Student: The target is the bacterial ribonuclease VapC, and the site mixes exposed hydrophobic side chains with charged ones and stretches of loop backbone. How does a helical minibinder cover the greasy parts without stranding the polar groups?

Target sequence: MALLVDAGPLYAYVDADDRNHGAALELLRSHPEPLLLPTLVITEVAYLVGSRLGARAEVRFLGDLAAGDFIVEPVAEGDWLRIAELVARYGDLPLGTVDGLIVAAAERLGITQVATFDHRHFSVVRPAHVDALEILP

Starting binder: MSEAEKILEELEEMYRMLREELAKLVEEAKSGGNSSEVMRRIILYLYSLFYIELDMKHVRDNDDDDDDGDGRGFSFFFRRFFRN

Structure prediction before any mutation:
């Protein structure tokens, strides 16, 4: 139903000079279902925007989020153990904490689509609710 | 070895150690139930891993390109919120 958005596409959407800006812009503006932005994804992107593009860009990013057409998805109380299980299981990758959070949220919410540029990690991780997450774009 | 490489090596070692401790906490939670103490530790360890991931990205950004000269030092977001 909804699209879970990873940090890569969200950052690329904000940074007009990013090589993936065009793909991110098209995906996130045209996707017909609601966009879910996990809180830690927002934290990561705000950090990257501030460090790479400066404080004015970070303020604008947060303002655009406050005005935008998306849903902020907090970490559910039950997700913490599941994230930890995934991060521990896939230590060889290693699976990052945000990737684990996205998988855990997808499992809890029954979501099958993730916007990410990290095809490698998401093609390896086996979610519990479906055979594989559909990676967009 | 460059300063950035030394910092990344330390961050990677911290990340590995914390991930090993997290795996032990996961096994404890699964075998002994979900005590609030174990769950609190899991949450704190996950946040620690997350901020180390951000620190590593920051260090890599400054090592690859720093034409602006405004790169933020190693004492950035992680140290700002988790002093001492």
């Amino acid at each position: 139903m909804a699209l879970l958005v990873d940090a890569g596409p969200l950052y690329a959407y904000v940074d007009a000079d990013d090589r993936n800006h065009g793909a991110a812009l098209e995906l996130l503006r045209s996707h017909p279902e609601p966009l879910l932005l996990p809180t830690l994804v927002i934290t990561e992107v705000a950090y990257l925007v501030g460090s790479r593009l400066g404080a004015r860009a970070e303020v604008r990013f947060l303002g655009d989020l406050a005005a935008g057409d998306f849903i902020v998805e907090p970490v559910a109380e039950g997700d913490w153990l599941r994230i930890a299980e995934l991060v521990a299981r896939y230590g060889d990758l290693p699976l990052g904490t945000v990737d684990g959070l996205i998988v855990a949220a997808a499992e809890r919410l029954g979501i099958t689509q993730v916007a990410t540029f990290d095809h490698r990690h998401f093609s390896v991780v086996r979610p519990a609710h479906v055979d594989a997450l559909e990676i967009l774009p | 070895m460059s300063e950035a490489e030394k910092i990344l090596e330390e961050l990677e070692e911290m990340y590995r150690m914390l991930r090993e401790e997290l795996a032990k906490l996961v096994e404890e939670a699964k075998s002994g139930g979900n005590s609030s103490e174990v769950m609190r530790r899991i949450i704190l360890y996950l946040y620690s891993l997350f901020y180390i991931e951000l620190d590593m990205k920051h260090v890599r950004d400054n090592d690859d390109d720093d034409d602006d000269g405004d790169g933020r030092g190693f004492s950035f977001f992680f140290r700002r919120f988790f002093r001492n």

Tutor: We can compare mutants, each built on the best design so far. All the structures and outcomes here are computed by a model, and none is measured.

Student: Binder Arg19 lies against target Val87 and Gly91, and Leu54 against target Glu44 and Tyr47. Do Arg19→Trp and Leu54→Glu leave affinity intact?

Tutor: No, predicted affinity drops sharply. Trp19 hydrogen-bonds to the backbone of target Val87, but Glu54 sits beside target Glu44 and loses the tyrosine. Repulsion between the acids is a likely cause, though paired replacements cannot be judged separately.

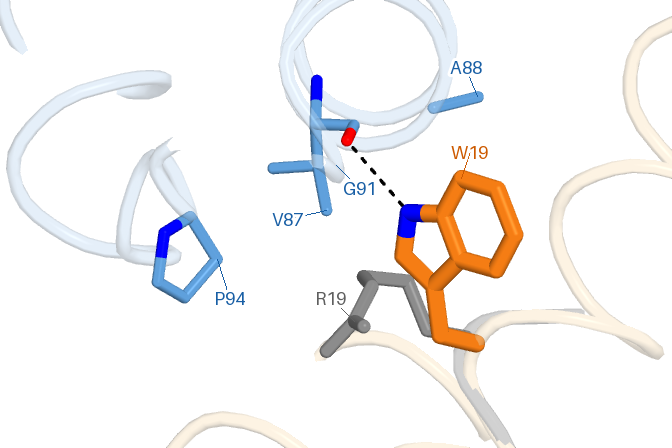
Arg19→Trp near target Val87, Ala88 and Gly91, with the old side chain gray, the new one orange and target residues blue. In every panel, a dashed line is a polar contact in that particular model; a bond that most other predictions lack is treated as absent in the text.

Student: Binder Leu46 touches target Trp80, Ile83 and Ala84. Does Leu46→Phe with Arg19→Met retain, exceed or fall short of the starting design's binding?

Tutor: It retains it, by prediction. Met19 keeps the arginine's contacts, while Phe46 gives up target Ala84 and reaches Leu40, Thr97 and Leu101. This hydrophobic patch seems to have room for a ring.

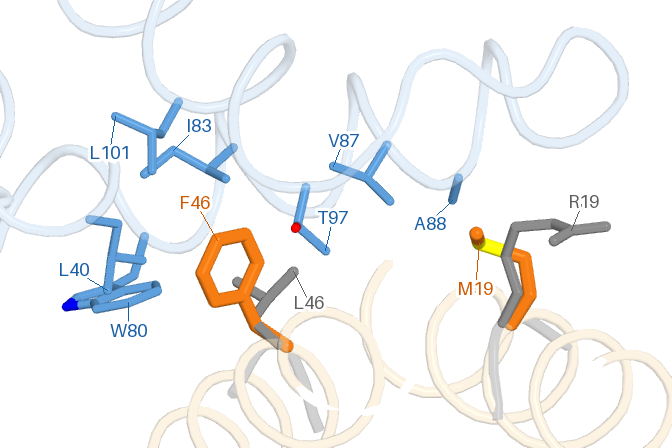
Leu46→Phe and Arg19→Met with target Leu40, Trp80, Ile83 and Val87.

Student: Binder Leu22 rests on target Ala84 and Val87, and Ala23 grazes target Ala88. If I introduce Leu22→Phe and Ala23→Ser, does binding go down?

Tutor: Yes, modelled binding falls steeply. Ser23 still only grazes, while Phe22 adds target Ala88 and the binder shifts. A ring may be too bulky against this flat stretch of helix.

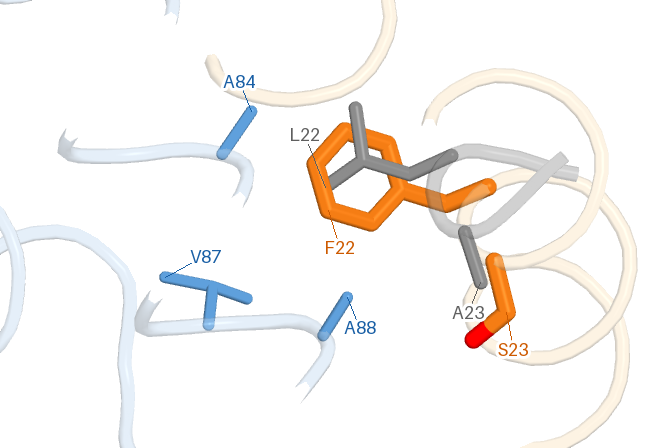
Leu22→Phe and Ala23→Ser beside target Ala84, Val87 and Ala88.

Student: Binder Glu53 touches target Gly96 and hydrogen-bonds to Thr97, including its backbone. What is the effect of Glu53→Leu with Leu54→Phe, next to target Glu44 and Tyr47?

Tutor: The prediction is strongly unfavourable. Phe54 adds target Leu48, but Leu53 hardly reaches the loop and cannot make the glutamate's hydrogen bonds. Losing them probably costs more than extra hydrophobic contact repays.

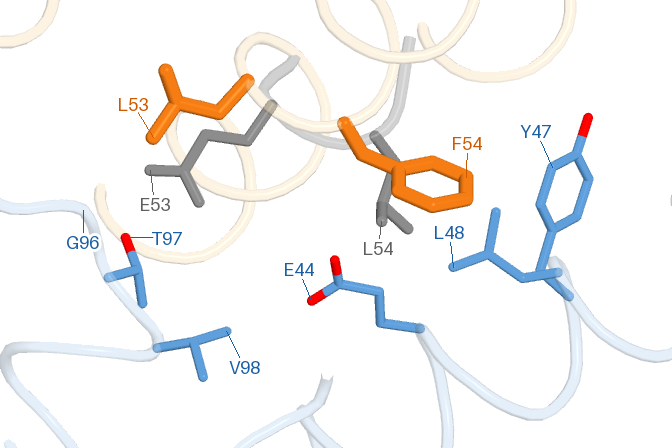
Glu53→Leu and Leu54→Phe with target Glu44, Tyr47, Gly96 and Thr97.

Student: Binder Asp61 forms a salt bridge with target Arg52. Does affinity survive Asp61→Ser together with Leu46→Ala, in the patch around target Trp80?

Tutor: No, computed affinity is far lower. Ser61 keeps a hydrogen bond to the arginine, but Ala46 touches only the tryptophan, abandoning target Ile83 and Ala84. An underfilled patch is a plausible reason.

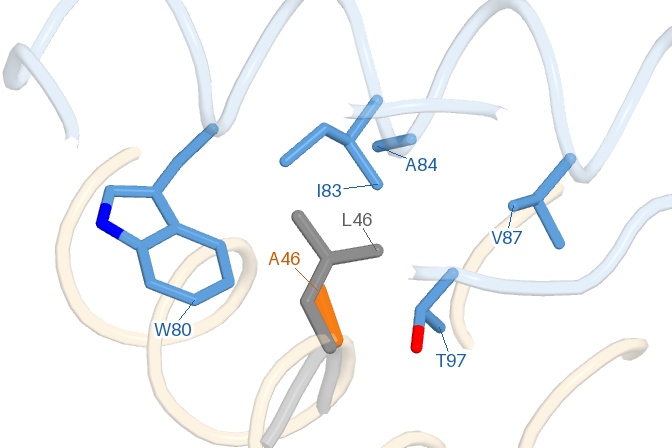
Leu46→Ala facing target Trp80, Ile83 and Ala84.

Student: How does Arg19→Val with Ala23→Asp, at the binder positions near target Val87 and Ala88, compare with the best design so far?

Tutor: Predicted binding is about equal. Val19 only brushes the target, Asp23 lies on target Ala88, and binder Lys30 gains a salt bridge with target Glu85. Arg19 appears dispensable, although the new contacts could be compensating.

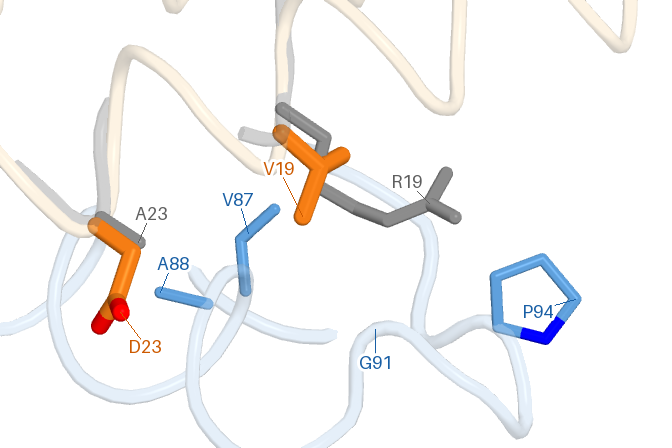
Arg19→Val and Ala23→Asp near target Val87, Ala88 and Gly91.

Student: Binder Leu46 and Tyr47 both touch target Trp80. If I make Leu46→Trp and Tyr47→Met, does binding go down?

Tutor: No, it holds steady in the model. Trp46 spreads across the patch and hydrogen-bonds to the backbone of target Thr97, while Met47 has no lasting contact. Position 46 again seems to accept bulk, with no net gain.

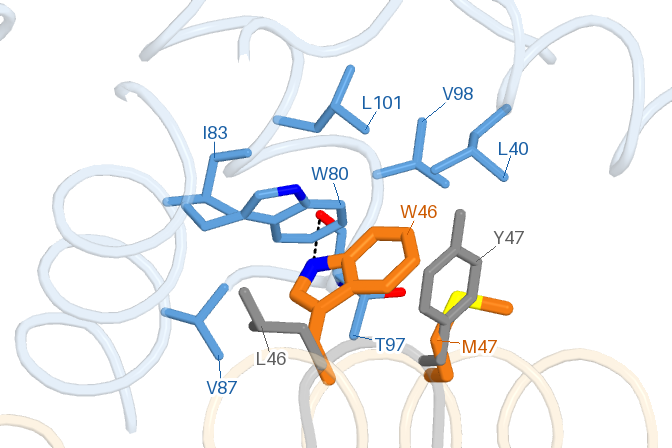
Leu46→Trp and Tyr47→Met with target Leu40, Trp80, Thr97 and Leu101.

Student: Binder Leu49 touches target Thr97, and Asp61 pairs with target Arg52. What do Leu49→Gln and Asp61→Glu do?

Tutor: Predicted binding suffers. Gln49 hydrogen-bonds to the threonine and Glu61 keeps the salt bridge, so these contacts offer no clear explanation. The binder does shift, and its Arg19 and Phe77 lose some packing.

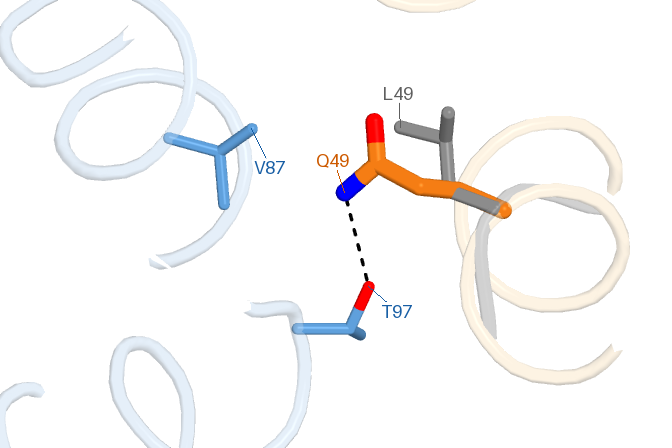
Leu49→Gln near target Val87 and Thr97.

Student: In the binder's loop, Arg72 skims target Gly50 and Phe76 has no regular partner. Do Arg72→Glu and Phe76→Glu preserve affinity?

Tutor: Yes, predicted affinity is intact. Neither glutamate settles on the target, and binder Phe74 and Phe78 find new contacts as the arrangement changes. These loop positions probably contribute little.

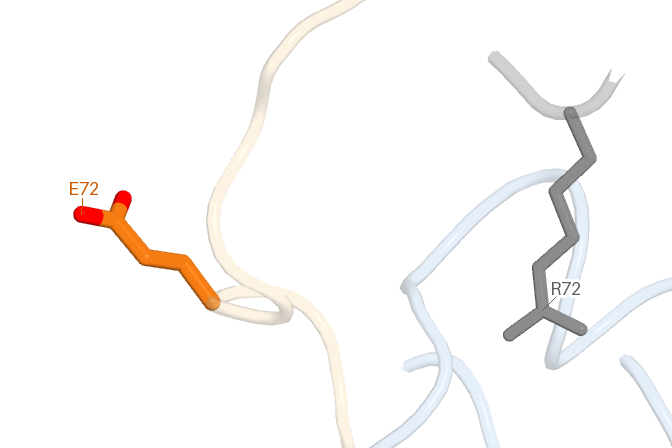
Arg72→Glu, with the old binder laid onto the new pose and no target residue near enough to draw.

Student: Binder Phe50 sits among target Leu40, Thr43, Glu44 and Val98. Does Phe50→Glu, with Asp61→Leu opposite target Arg52, match, beat or trail the best design so far?

Tutor: It trails far behind in predicted binding. Glu50 touches only target Leu40 and Thr97, binder Glu53 loses a hydrogen bond to that threonine, and Leu61 merely leans on the arginine. Putting an acid into a largely nonpolar pocket is the likelier problem.

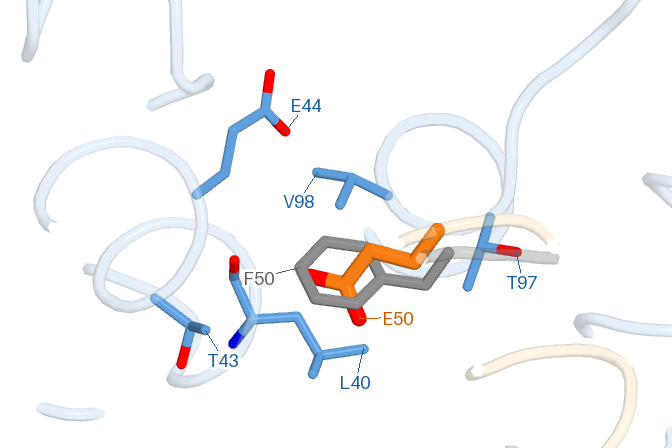
Phe50→Glu among target Leu40, Thr43, Glu44 and Val98.

Student: Binder Lys57 makes a salt bridge with target Glu44, which Leu54 also touches. If I introduce Leu54→Ala and Lys57→Arg, does binding go down?

Tutor: Yes, it is expected to drop a long way. Arg57 keeps the bridge and adds target Leu48, but Ala54 scarcely reaches target Tyr47. Every mutant lacking Leu54 has fared badly, which suggests that its size and shape matter, although it is never replaced alone.

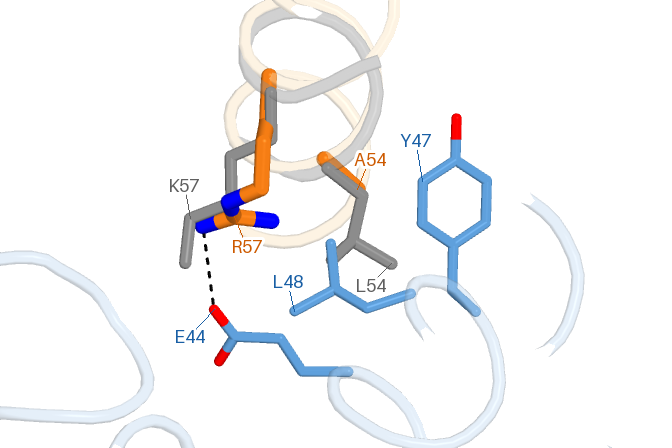
Leu54→Ala and Lys57→Arg with target Glu44, Tyr47 and Leu48.

Student: Binder Tyr47 leans on target Trp80. What is the effect of Tyr47→Phe with Asp61→Tyr, at the bridge to target Arg52?

Tutor: The prediction is neutral. Phe47 keeps its contact, and Tyr61 lies against the arginine. Neither the hydroxyl nor the salt bridge seems essential, which points more toward the accompanying replacements in the earlier losses involving position 61.

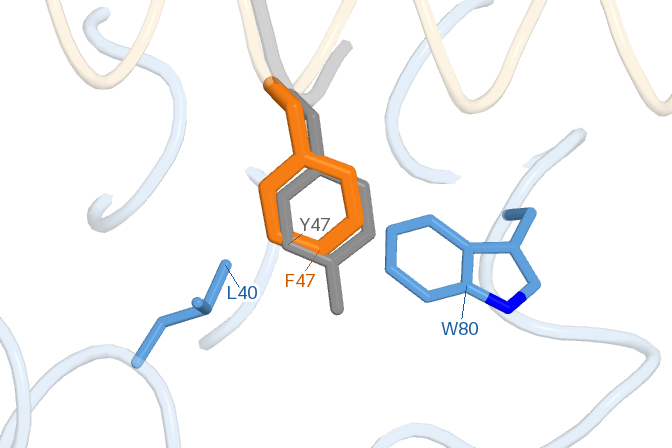
Tyr47→Phe near target Leu40 and Trp80.

Student: Binder Ile43 also touches target Trp80, beside Leu46. Do Ile43→Lys and Leu46→Val leave affinity intact?

Tutor: Predicted affinity actually increases, and this becomes the best design so far. Lys43 stays on the tryptophan and forms a salt bridge with target Glu77. Val46 keeps the leucine's partners and adds target Thr97, and binder Ile42 joins in on target Trp80 and Leu81. Lysine may suit this edge by offering both a hydrocarbon stem and a charged tip, but either replacement could be responsible.

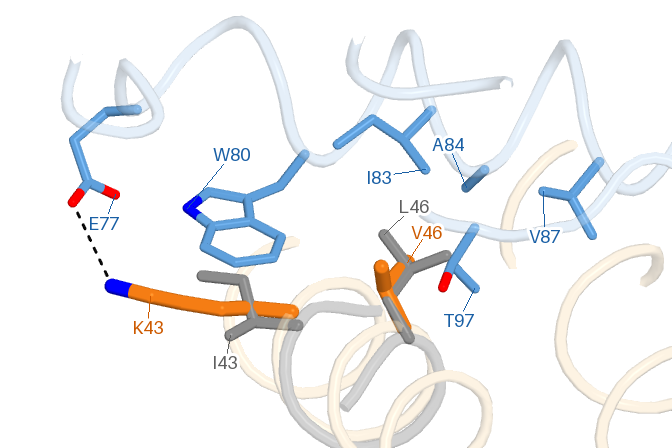
Ile43→Lys and Leu46→Val with target Glu77, Trp80, Ile83 and Ala84.

Student: Binder Ala29 only just reaches target Leu81, and His58 packs against and hydrogen-bonds to target Tyr47. With Lys43 and Val46 kept, how does adding Ala29→Val and His58→Leu compare?

Tutor: It exceeds that design in predicted binding, so both replacements carry forward. Val29 now sits properly against target Leu81, and Leu58 covers the tyrosine without a hydrogen bond. Better nonpolar contact at one or both spots is the likely gain.

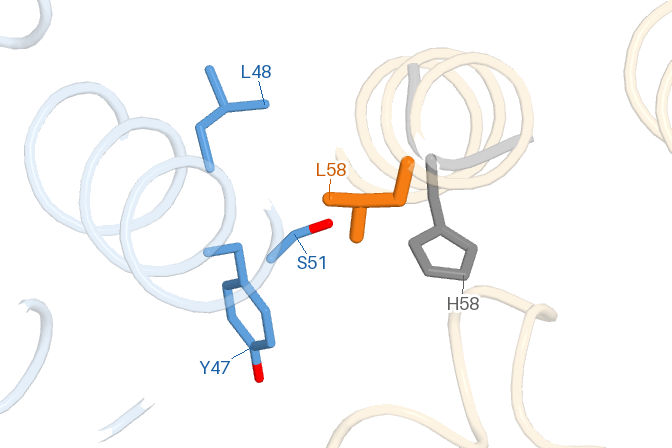
His58→Leu beside target Tyr47, Leu48 and Ser51.

Student: Binder Glu20 and Asp68 have no persistent contact with the target. If I introduce Glu20→Asp and Asp68→Leu, does binding go down?

Tutor: No, computed binding stays level. Neither new side chain engages the target, which presumably explains the indifference.

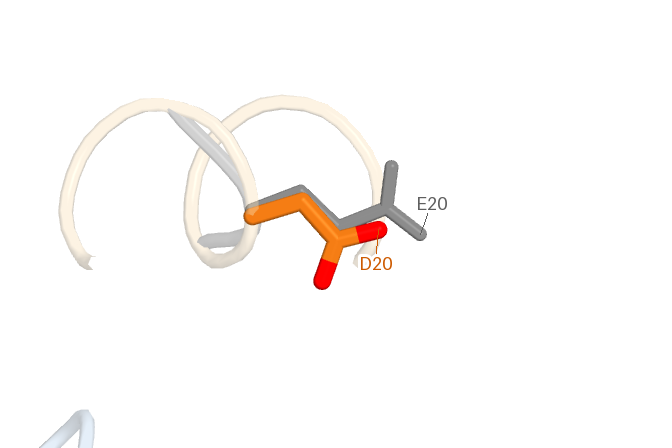
Glu20→Asp, with no target residue close enough to be drawn.

Student: Binder Asn34 and Leu44 also lack a steady target partner. What about Asn34→Lys and Leu44→Ala?

Tutor: Predicted binding is essentially unaltered. Lys34 brushes target Leu81 and Ala44 stays clear, probably too little change to matter.

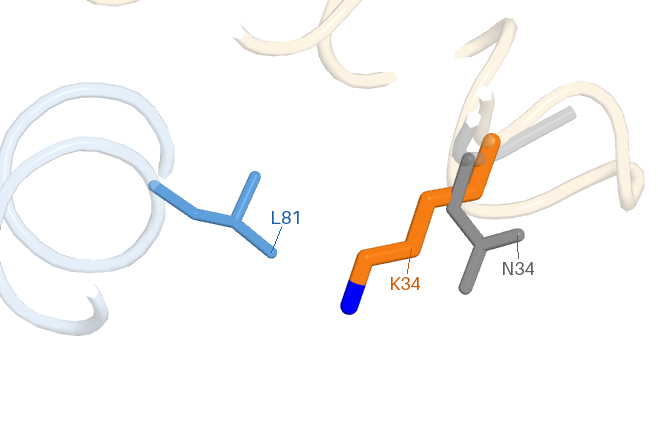
Asn34→Lys near target Leu81.

Student: Binder Leu22 now rests on target Ala84 only, and Arg83 makes no regular contact. Does affinity withstand Leu22→Trp and Arg83→Val?

Tutor: No, modelled affinity drops heavily. Val83 stays clear, while Trp22 spreads onto target Val87 and Ala88, and binder Val46 loses target Ala84 and Thr97. As with phenylalanine, a large ring here may prop the helices apart.

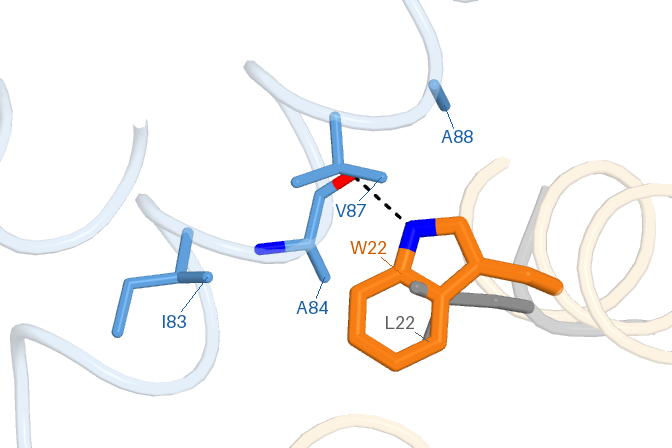
Leu22→Trp against target Ala84, Val87 and Ala88.

Student: Binder Leu22 and Leu58 cover target Ala84 and Tyr47. Does Leu22→Lys with Leu58→Glu retain, exceed or fall short of the best design so far?

Tutor: It falls far short in the prediction. The model cannot place this binder reliably, so there are no contacts to interpret. Putting charges at two nonpolar contacts may be the cause.

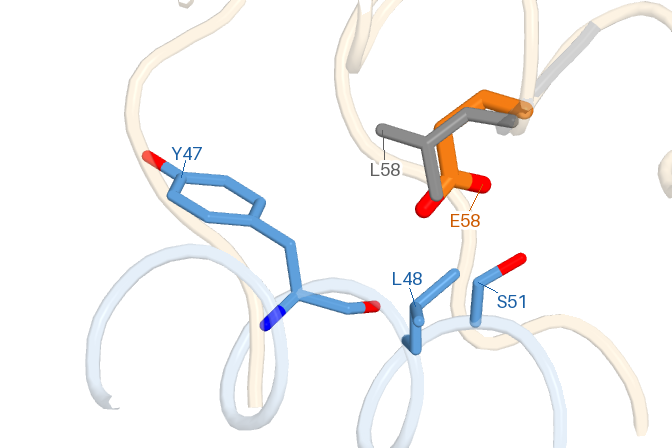
Leu58→Glu near target Tyr47, Leu48 and Ser51, with the mutant laid onto the earlier design's pose.

Student: Binder Lys57 pairs with target Glu44, and Leu58 lies on target Tyr47. If I make Lys57→Glu and Leu58→Asp, does binding go down?

Tutor: Yes, predicted binding drops. Asp58 touches and hydrogen-bonds to the tyrosine, and Glu57 finds a salt bridge with target Arg52, but it also sits close to target Glu44. That repulsion, or the loss of leucine's nonpolar cover, probably outweighs the new bonds.

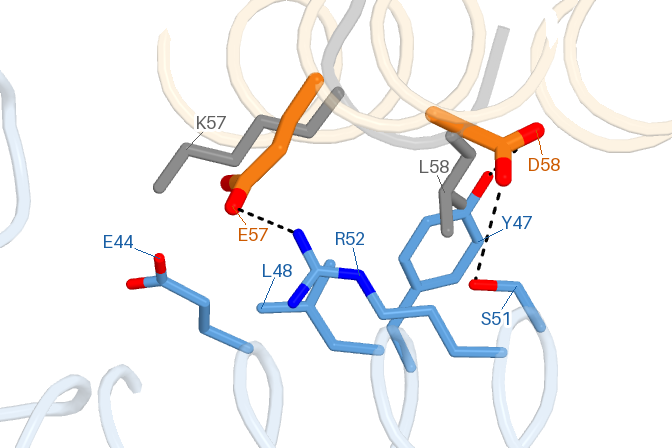
Lys57→Glu and Leu58→Asp with target Glu44, Tyr47 and Arg52.

Student: Which design comes out best overall?

Tutor: The one carrying Ala29→Val, Ile43→Lys, Leu46→Val and His58→Leu. Its interface is modelled with confidence, and it is predicted to bind better than the start. Its Lys43 lies on target Trp80 without the bridge to Glu77, so that pairing is uncertain.

Final binder: MSEAEKILEELEEMYRMLREELAKLVEEVKSGGNSSEVMRRIKLYVYSLFYIELDMKLVRDNDDDDDDGDGRGFSFFFRRFFRN

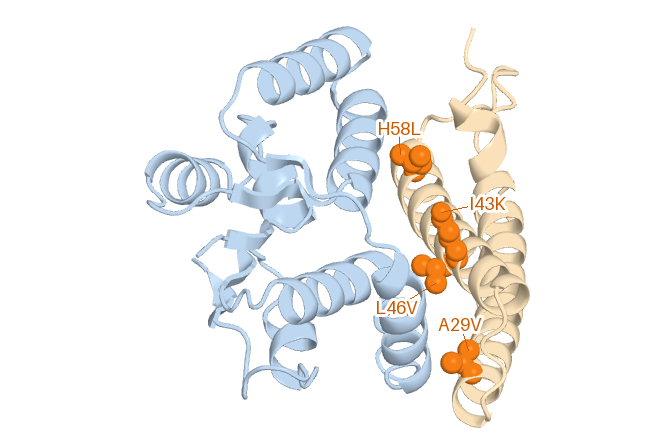
The whole final complex, with the target pale blue, the binder pale orange and side chains that differ from the start as orange spheres.

Student: So what does this target want from a binder?

Tutor: The predictions favor well-fitted nonpolar side chains, though the evidence comes from paired replacements. That means binder Phe50 in the pocket by target Leu40 and Val98, Leu54 and Leu58 on target Tyr47, Leu22 on target Ala84, and Val29 on target Leu81. Binder position 46, by target Trp80 and Ile83, needs a hydrophobic residue larger than alanine: valine features in the best design, and rings are tolerated. Beside it, Lys43 suits the edge of the tryptophan.

Among polar contacts, they favor keeping binder Glu53 hydrogen-bonded to target Thr97, with Leu49 alongside, and Lys57 opposite target Glu44. Binder positions 19, 47 and 61 allow some variety, as do the loop positions tried in otherwise neutral mutants. Avoid rings or lysine at binder position 22, shrinking 46 or 54 to alanine, and acids at 50, 54, 57 or 58, where they meet nonpolar surface or the target's Glu44.